# Shaping a nanobody around a target tryptophan

A tryptophan sits on a helix of our target, a nucleotidyltransferase domain protein from Clostridia. Around it lie other aromatic rings, a short hydrophobic loop, a lysine and several glutamates. Our binder is a 113-residue nanobody.

Target sequence: MNSIHDILLGFSQDVKRILGDKLTKIILYGSYARGEERVNSDIDIMILTTLTEAEIEKVETTVFDLAFDYEMRYFVEISVIIKNEEHFNYWLGALPFYDNVKKEGILING

Starting nanobody: QVQLQESGGGLVQAGGSLRLSCAASGNISSNDMYGWYRQAPGKEREFVAAIISPRGTDYADSVKGRFTISRDNAKNTVYLQMNSLKPEDTAVYYCASVDDHYWGQGTQVTVSS

Folding the sequences together gives this model.
Amino acid sequence: MNSIHDILLGFSQDVKRILGDKLTKIILYGSYARGEERVNSDIDIMILTTLTEAEIEKVETTVFDLAFDYEMRYFVEISVIIKNEEHFNYWLGALPFYDNVKKEGILING
Amino acid sequence: QVQLQESGGGLVQAGGSLRLSCAASGNISSNDMYGWYRQAPGKEREFVAAIISPRGTDYADSVKGRFTISRDNAKNTVYLQMNSLKPEDTAVYYCASVDDHYWGQGTQVTVSS
């Protein structure tokens, strides 16, 4: 497994094992989504879930540890943000960061 | 339940500076995203600045280079440093807890020419 796409597909499958039916979307954004990445660019990932913010806090360490394992195995840098999907949608139109994720993001699990 | 209390607004001459504060209280352990918005009379509320993560910030084009958002975790307070103020910056400024969908009551900033 050597391509960024194959690495992220494997990562997304492992995230699905952690979150189960609560996972709604995994989105690649930032320089990799725009095709502007450099050798040491972060792979920027947003995970959308039906979990509440409190429930997200309980699982974040597990997901961040998973991302770290991928970083060590494949020599990449992965930056992960986990948010509730209704919260993400509520802010569309009012928070440019989320607007940009929506506009340029590439859905990995769907 | 998060509560937000803005302060630091007032009357200032064009070219001057103000520092707005937003004190957060209540159950804030899950909150890591805050924003500042503003609303001028007869206009819609507009985005000014946000803290996306401990390292990330975002600004409206109209305020880039003049305004700086920051956070003091020890005081649970978010700041908006506003420099080189212009009459068009006149508005009620609102602090928002993005994660909790909560808004402060607002603080008036008036910039005279």

All structures and binding outcomes here are computer predictions, not measurements. Numbering is sequential along each chain, rather than by an antibody scheme.

At the start, the nanobody's framework residues Tyr37 and Trp103, along with Val98 and His101 in CDR3, rest against that tryptophan, the target's Trp91. Each round makes substitutions in the parent, the best nanobody so far, which carries on unless a variant outscores it.

## 1. What happens with Ile52 to Leu and Val98 to Arg?

The pair is predicted to diminish binding sharply, and no reliable pose emerges. In the parent, Ile52 in CDR2 lies against target Phe97, while Val98 touches target Trp91. A long, charged arginine may suit that spot poorly, though the leucine could also be responsible.

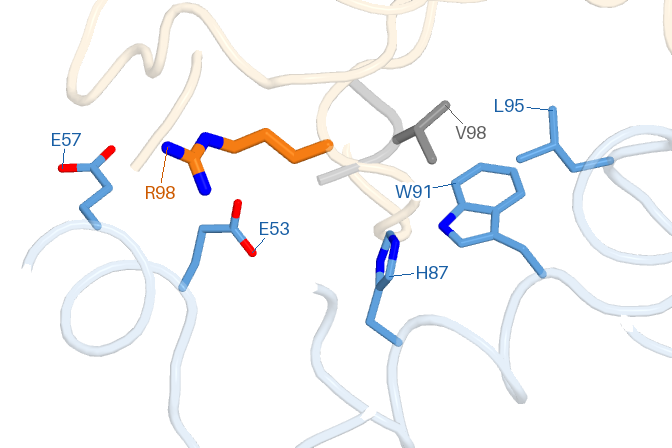
Val98 to Arg, laid onto the parent's pose near target His87, Trp91 and Leu95, with the old side chain gray, the new one orange and target residues blue. Here and below, any dashes link polar atoms that lie close in one sampled model; the text goes by what most predictions agree on, which may be fewer bonds.

## 2. How do Ser29 to Arg and Asp99 to Tyr fare?

They score far below the parent, leaving the pose uncertain. Ser29 in CDR1 has no lasting contact to lose, but Asp99 in CDR3 forms a salt bridge with target Lys83. Tyrosine cannot replace that charge pairing, which is one plausible cause.

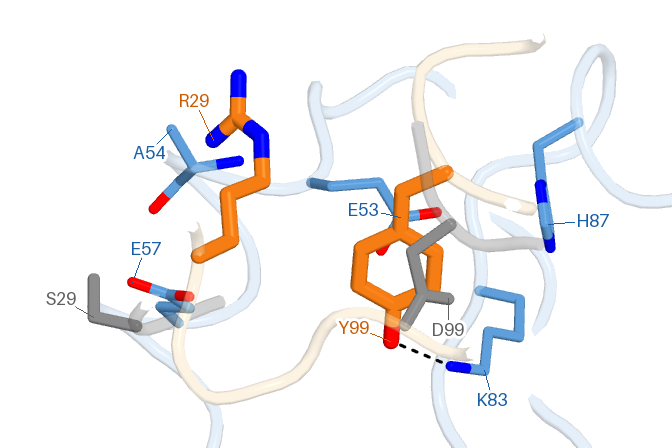
Asp99 to Tyr and Ser29 to Arg, with target Glu53, Glu57, Lys83 and His87.

## 3. What about Ala50 to Thr and Val98 to Ser?

Predicted binding diminishes steeply, with no dependable placement. Ala50 in CDR2 only grazes target Leu95, and threonine adds bulk there. Serine, meanwhile, offers less hydrophobic surface than valine to target Trp91. Either could matter.

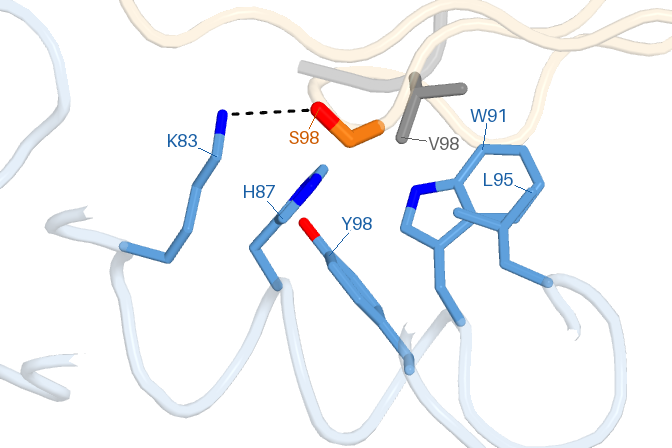
Val98 to Ser, with target His87, Trp91, Leu95 and Tyr98.

## 4. What follows from Met33 to Ile, Asp100 to Phe and His101 to Asp?

The trio is predicted to boost binding and becomes the parent. In CDR1, Met33 touches only target Tyr98, whereas isoleucine also reaches Lys83 and Phe97. In CDR3, Phe100 leans on target Glu53, where the aspartate had no steady partner. Asp101 keeps target Tyr90 but gives up the histidine's contacts with His87 and Trp91.

The nanobody's Asn31 also gains hydrogen bonds to target Glu60 and, through its backbone, Lys83, although its Asp32 now sits near the like-charged target Glu57. Broader CDR1 contact may explain the gain, but the substitutions cannot be credited separately.

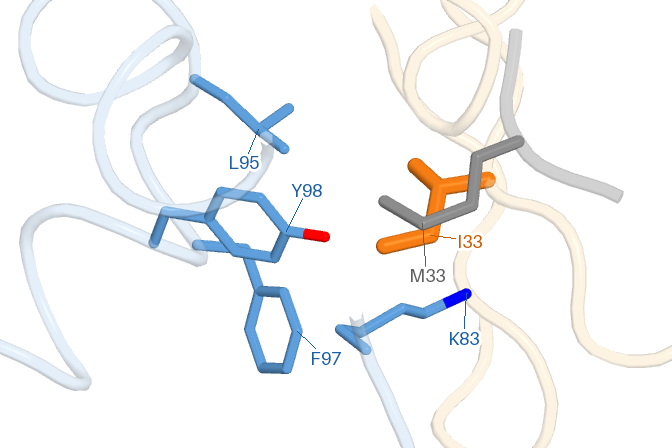
Met33 to Ile, with target Lys83, Leu95, Phe97 and Tyr98.

## 5. Where do Ser30 to Pro and Gly56 to Leu lead?

This variant scores above the parent and replaces it. Leu56 in CDR2 settles against target Phe97, giving the ring a hydrophobic neighbor that glycine could not supply. Position 30 has no steady contact either way, though proline might stiffen CDR1. The gain comes despite Ile33 leaving target Phe97 and the nanobody's Arg55 losing a salt bridge to target Asp44.

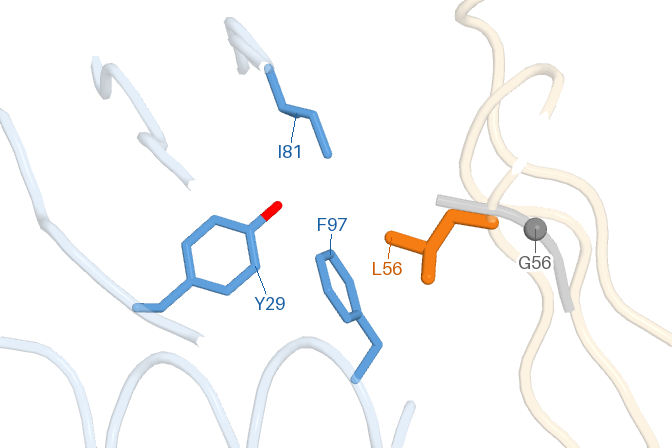
Gly56 to Leu, with target Tyr29, Ile81 and Phe97.

## 6. What do Asp32 to Ser and Asp58 to Glu do?

Predicted binding is essentially unchanged, so the parent stays. Serine removes the CDR1 negative charge near target Glu57 and just brushes Lys83. In CDR2, Glu58 preserves the aspartate's hydrogen bond to the backbone of target Phe97 and adds contact with Pro96 and Phe97. Both look helpful, and the contacts do not explain the tie.

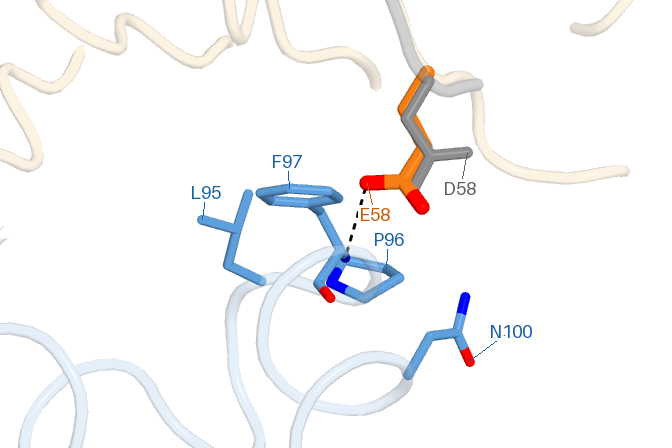
Asp58 to Glu, with target Leu95, Pro96 and Phe97.

## 7. How does the target take Asn31 to Asp and Asp58 to Arg?

The variant scores well below the parent and finds no convincing pose. Asn31 lies against target Phe64, and aspartate would bring negative charge close to target Glu60. Arginine reverses the charge at 58 and may disrupt the bond to the backbone of target Phe97.

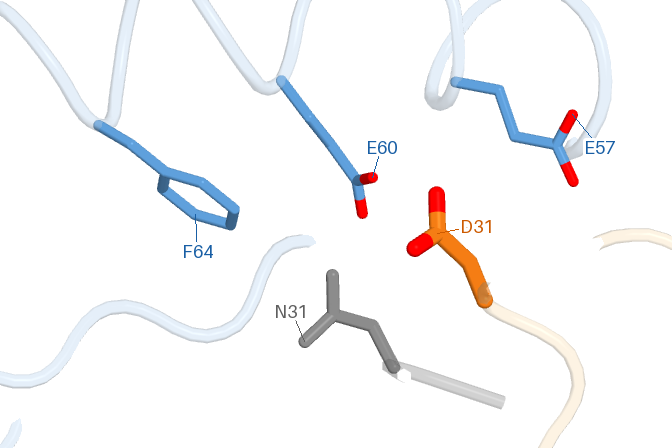
Asn31 to Asp, laid onto the parent's pose near target Glu57, Glu60 and Phe64.

## 8. What comes of Ile33 to Leu, Ile52 to Asp and Leu56 to Tyr?

Together they are predicted to diminish binding greatly, and the pose is unresolved. In the parent, Ile33 nestles among target Lys83, Leu95 and Tyr98, while Ile52 and Leu56 both touch target Phe97. Putting a charge on that hydrophobic surface looks costly, but all three contacts change at once.

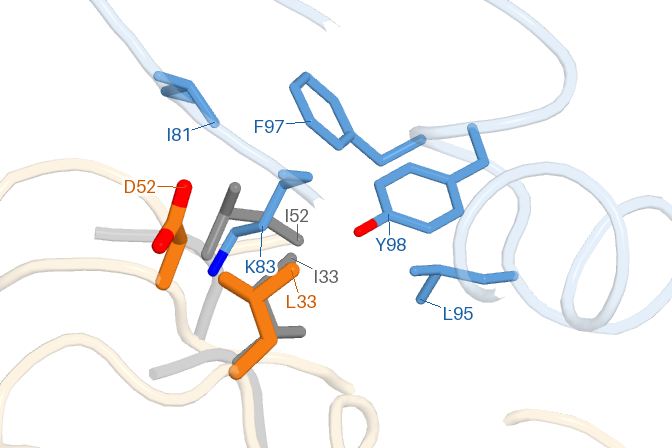
Ile33 to Leu and Ile52 to Asp, laid onto the parent's pose near target Lys83, Leu95, Phe97 and Tyr98.

## 9. And Ile33 to Val, Val98 to Thr and Phe100 to Leu?

These score about level with the parent, which is retained. The nanobody shifts: Val33 keeps target Leu95 but trades Lys83 and Tyr98 for His87 and Trp91. Thr98 loses valine's hold on target Trp91 and Leu95, only skimming Tyr90. Leu100 meets target Tyr90 and Trp91 instead of Glu53. Other residues taking over at the tryptophan may be why the changes balance.

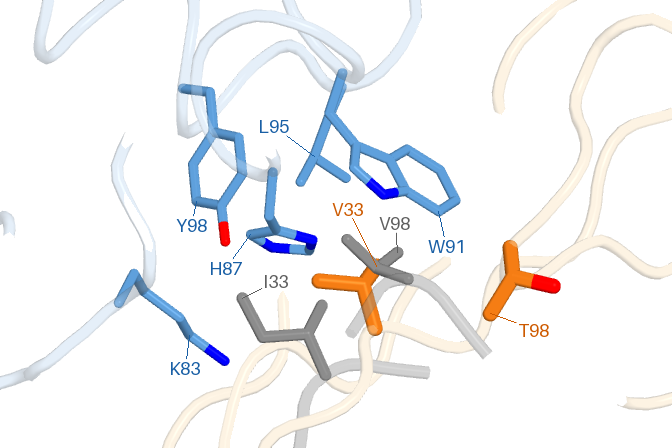
Ile33 to Val and Val98 to Thr, with target Lys83, His87, Trp91, Leu95 and Tyr98.

## 10. What is the effect of Ile52 to Trp and Val98 to Tyr?

Binding is predicted to diminish heavily, with no trustworthy pose. Large rings replace compact side chains at two contacts, position 52 against target Phe97 and position 98 against target Trp91 and Leu95. Crowding at either is a reasonable guess.

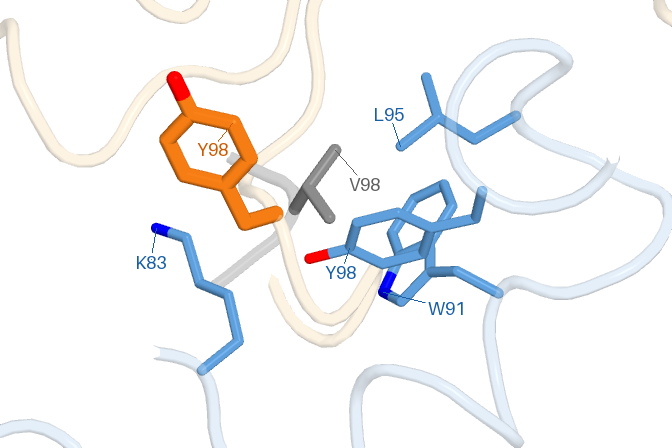
Val98 to Tyr, laid onto the parent's pose near target Trp91, Leu95 and Tyr98.

## 11. What do Ser29 to Asn and Tyr34 to Met bring?

They are predicted to boost binding, and both carry forward. Asn29 rests against target Glu57, which serine hardly reached, offering a neutral polar group to an acidic surface. Position 34 in CDR1 has no steady target contact before or after. The nanobody's Phe47 and Ile52 both gain contact with target Leu95, so a subtle reseating may contribute.

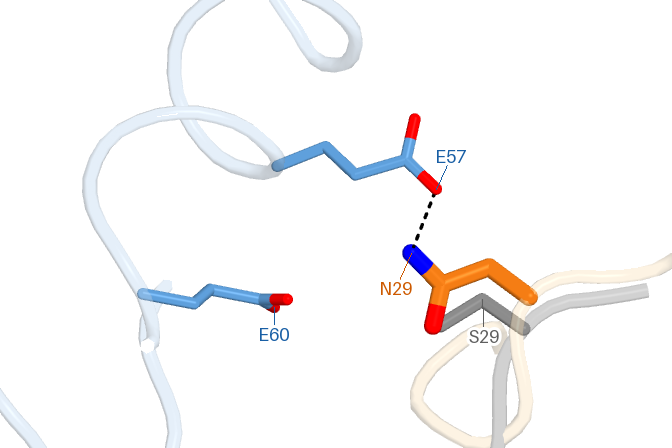
Ser29 to Asn, with target Glu57 and Glu60.

## 12. How do Ile33 to Asp and Val98 to Met compare?

The pair scores below the parent. Asp33 forms a salt bridge with target Lys83 but abandons Leu95 and Tyr98, and the nanobody's Asn31 loses its hydrogen bonds to target Glu60 and Lys83. Met98 keeps target Trp91 and adds Leu95. The new salt bridge seems not to repay what CDR1 gives up.

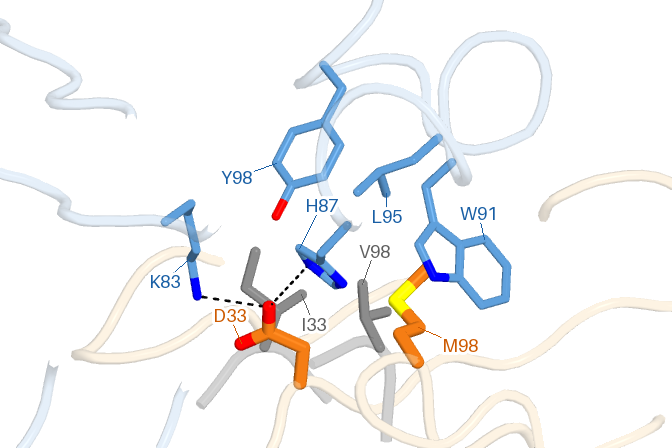
Val98 to Met and Ile33 to Asp, with target Lys83, Trp91, Leu95 and Tyr98.

## 13. What happens with Ile33 to Leu and Asp99 to Glu?

Predicted binding diminishes. Leu33 keeps target Leu95 and Tyr98 but misses Lys83. The longer Glu99 retains the salt bridge to target Lys83, yet loses its close fit against that lysine and its backbone bond to His87. The nanobody's Asn31 also loses its backbone bond to target Lys83. Even conservative swaps appear to loosen this region.

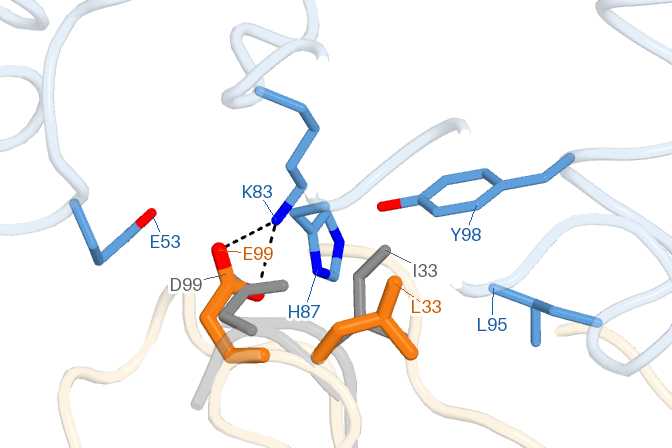
Asp99 to Glu and Ile33 to Leu, with target Glu53, Lys83, His87, Leu95 and Tyr98.

## 14. What about Asn29 to Ser, Asn31 to Arg and Asp101 to Asn?

This combination scores below the parent. Ser29 lets go of target Glu57, and the nanobody's Ile52 slips off target Leu95. Arg31 turns the hydrogen bond with target Glu60 into a salt bridge and still touches Phe64. Asn101 stays against target Tyr90 but hydrogen-bonds to Trp91 instead. The lost contacts may outweigh the charge pairing.

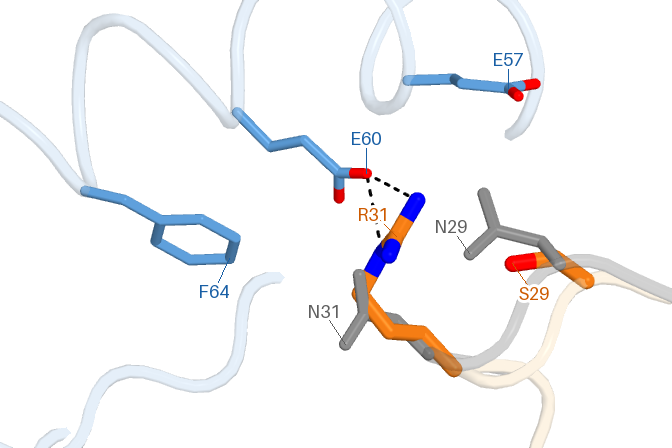
Asn31 to Arg and Asn29 to Ser, with target Glu57, Glu60 and Phe64.

## 15. Where do Ile33 to Leu and Asp99 to Gln land?

They are predicted to diminish binding severely. Leu33 again misses target Lys83. Gln99 hydrogen-bonds to target Glu53 and Lys83, but the salt bridge and the backbone bond to His87 are gone. This variant differs from round 13 only in having glutamine for glutamate, and it falls further. That suggests a negative charge at 99 is worthwhile even beside target Glu53.

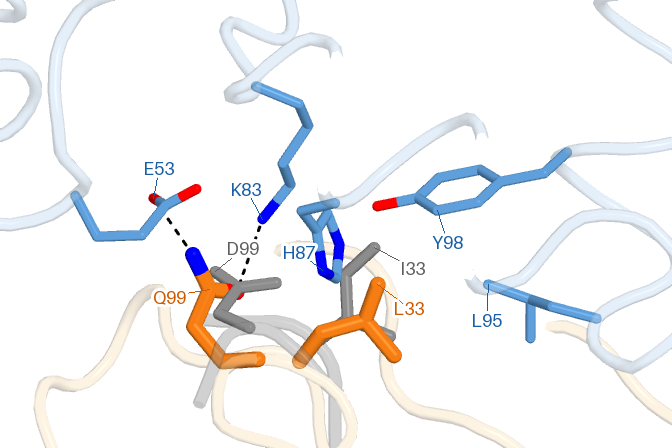
Asp99 to Gln and Ile33 to Leu, with target Glu53, Lys83, His87, Leu95 and Tyr98.

## 16. How do Ile52 to Trp and Asp101 to Gly fare?

The variant scores far below the parent. Trp52 touches target Phe97 but not Leu95, and the nanobody's Leu56 and Asp58 both lose their hold on Phe97, as though the large ring displaces them. Gly101 forfeits the hydrogen bond and contact with target Tyr90, only grazing Trp91.

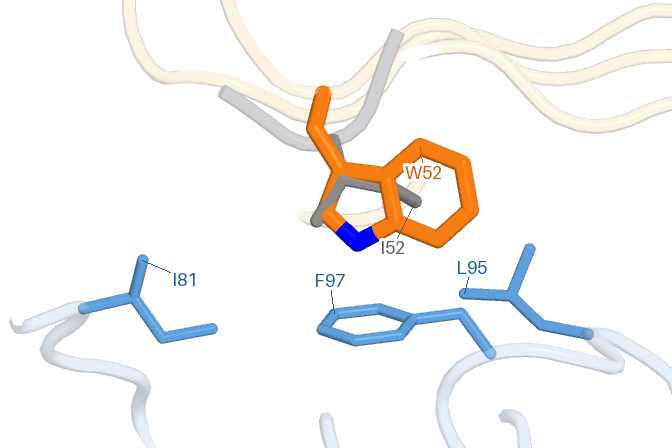
Ile52 to Trp, with target Ile81, Leu95 and Phe97.

## 17. What follows from Asn31 to Glu and Ile52 to Leu?

Predicted binding diminishes markedly. Glu31 still touches target Glu60 and Phe64, but the hydrogen bond to Glu60 disappears, leaving two acids together. Leu52 keeps target Phe97 and loses Leu95, while the nanobody's Asp58 drops its bond to the Phe97 backbone. Charge at 31 and shape at 52 are both suspects.

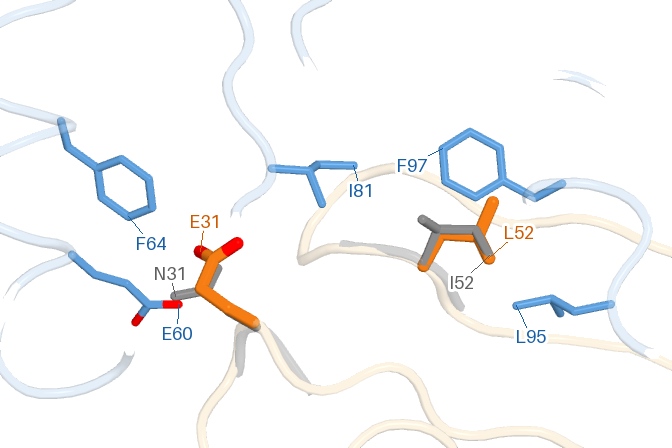
Asn31 to Glu and Ile52 to Leu, with target Glu60, Phe64, Leu95 and Phe97.

## 18. What do Asn29 to Ala, Asn31 to Tyr and Asp101 to Trp do?

They score a long way below the parent. Ala29 scarcely reaches target Glu57, and Tyr31 keeps Phe64 but loses Glu60. Trp101 spreads across target His87, Tyr90 and Trp91 without the aspartate's hydrogen bond to Tyr90. The added aromatic contact apparently cannot make up for the polar contacts lost.

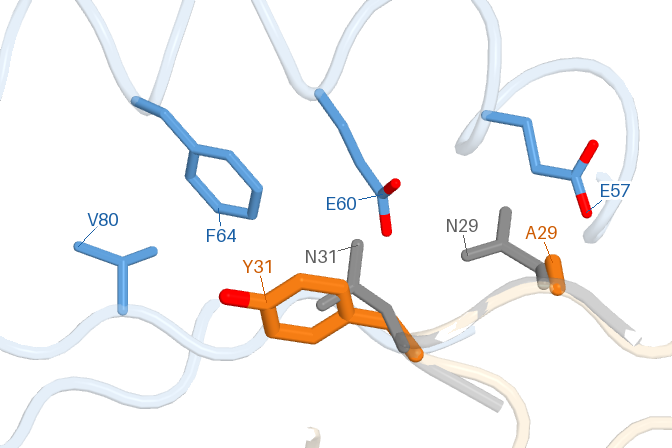
Asn31 to Tyr and Asn29 to Ala, with target Glu57, Glu60 and Phe64.

## What this target wants

The best design comes from round 11 and scores far above the start, with a confidently predicted interface. It carries Ser29 to Asn, Ser30 to Pro, Met33 to Ile, Tyr34 to Met, Gly56 to Leu, Asp100 to Phe and His101 to Asp.

Final nanobody: QVQLQESGGGLVQAGGSLRLSCAASGNINPNDIMGWYRQAPGKEREFVAAIISPRLTDYADSVKGRFTISRDNAKNTVYLQMNSLKPEDTAVYYCASVDFDYWGQGTQVTVSS

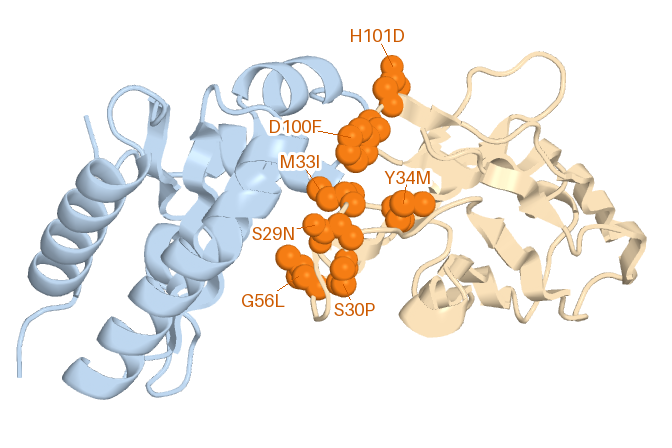
The final complex, with the target pale blue, the nanobody pale orange and side chains that differ from the start as orange spheres.

The predictions favor well-fitted hydrophobic side chains across the target's stretch from Trp91 to Tyr98. The nanobody's Tyr37, Val98 and Trp103 cover target Trp91, and its Phe47 meets Leu95 and Pro96. Ile33 spans target Lys83, Leu95 and Tyr98, while Ile52 and Leu56 flank target Phe97.

Around that patch, they favor an acid at nanobody position 99, preferably aspartate, for target Lys83, and aspartate or glutamate at 58 for the backbone of target Phe97. Neutral asparagines at 29 and 31 suit target Glu57 and Glu60. Phe100 rests on target Glu53, and Asp101 hydrogen-bonds to target Tyr90.

Since substitutions always come in groups, the warnings are inferences. The predictions argue against replacing Ile52, putting large or charged side chains at 98, placing an acid at 31, neutralizing 99, or giving up the hydrophobic contacts at 33 for a salt bridge.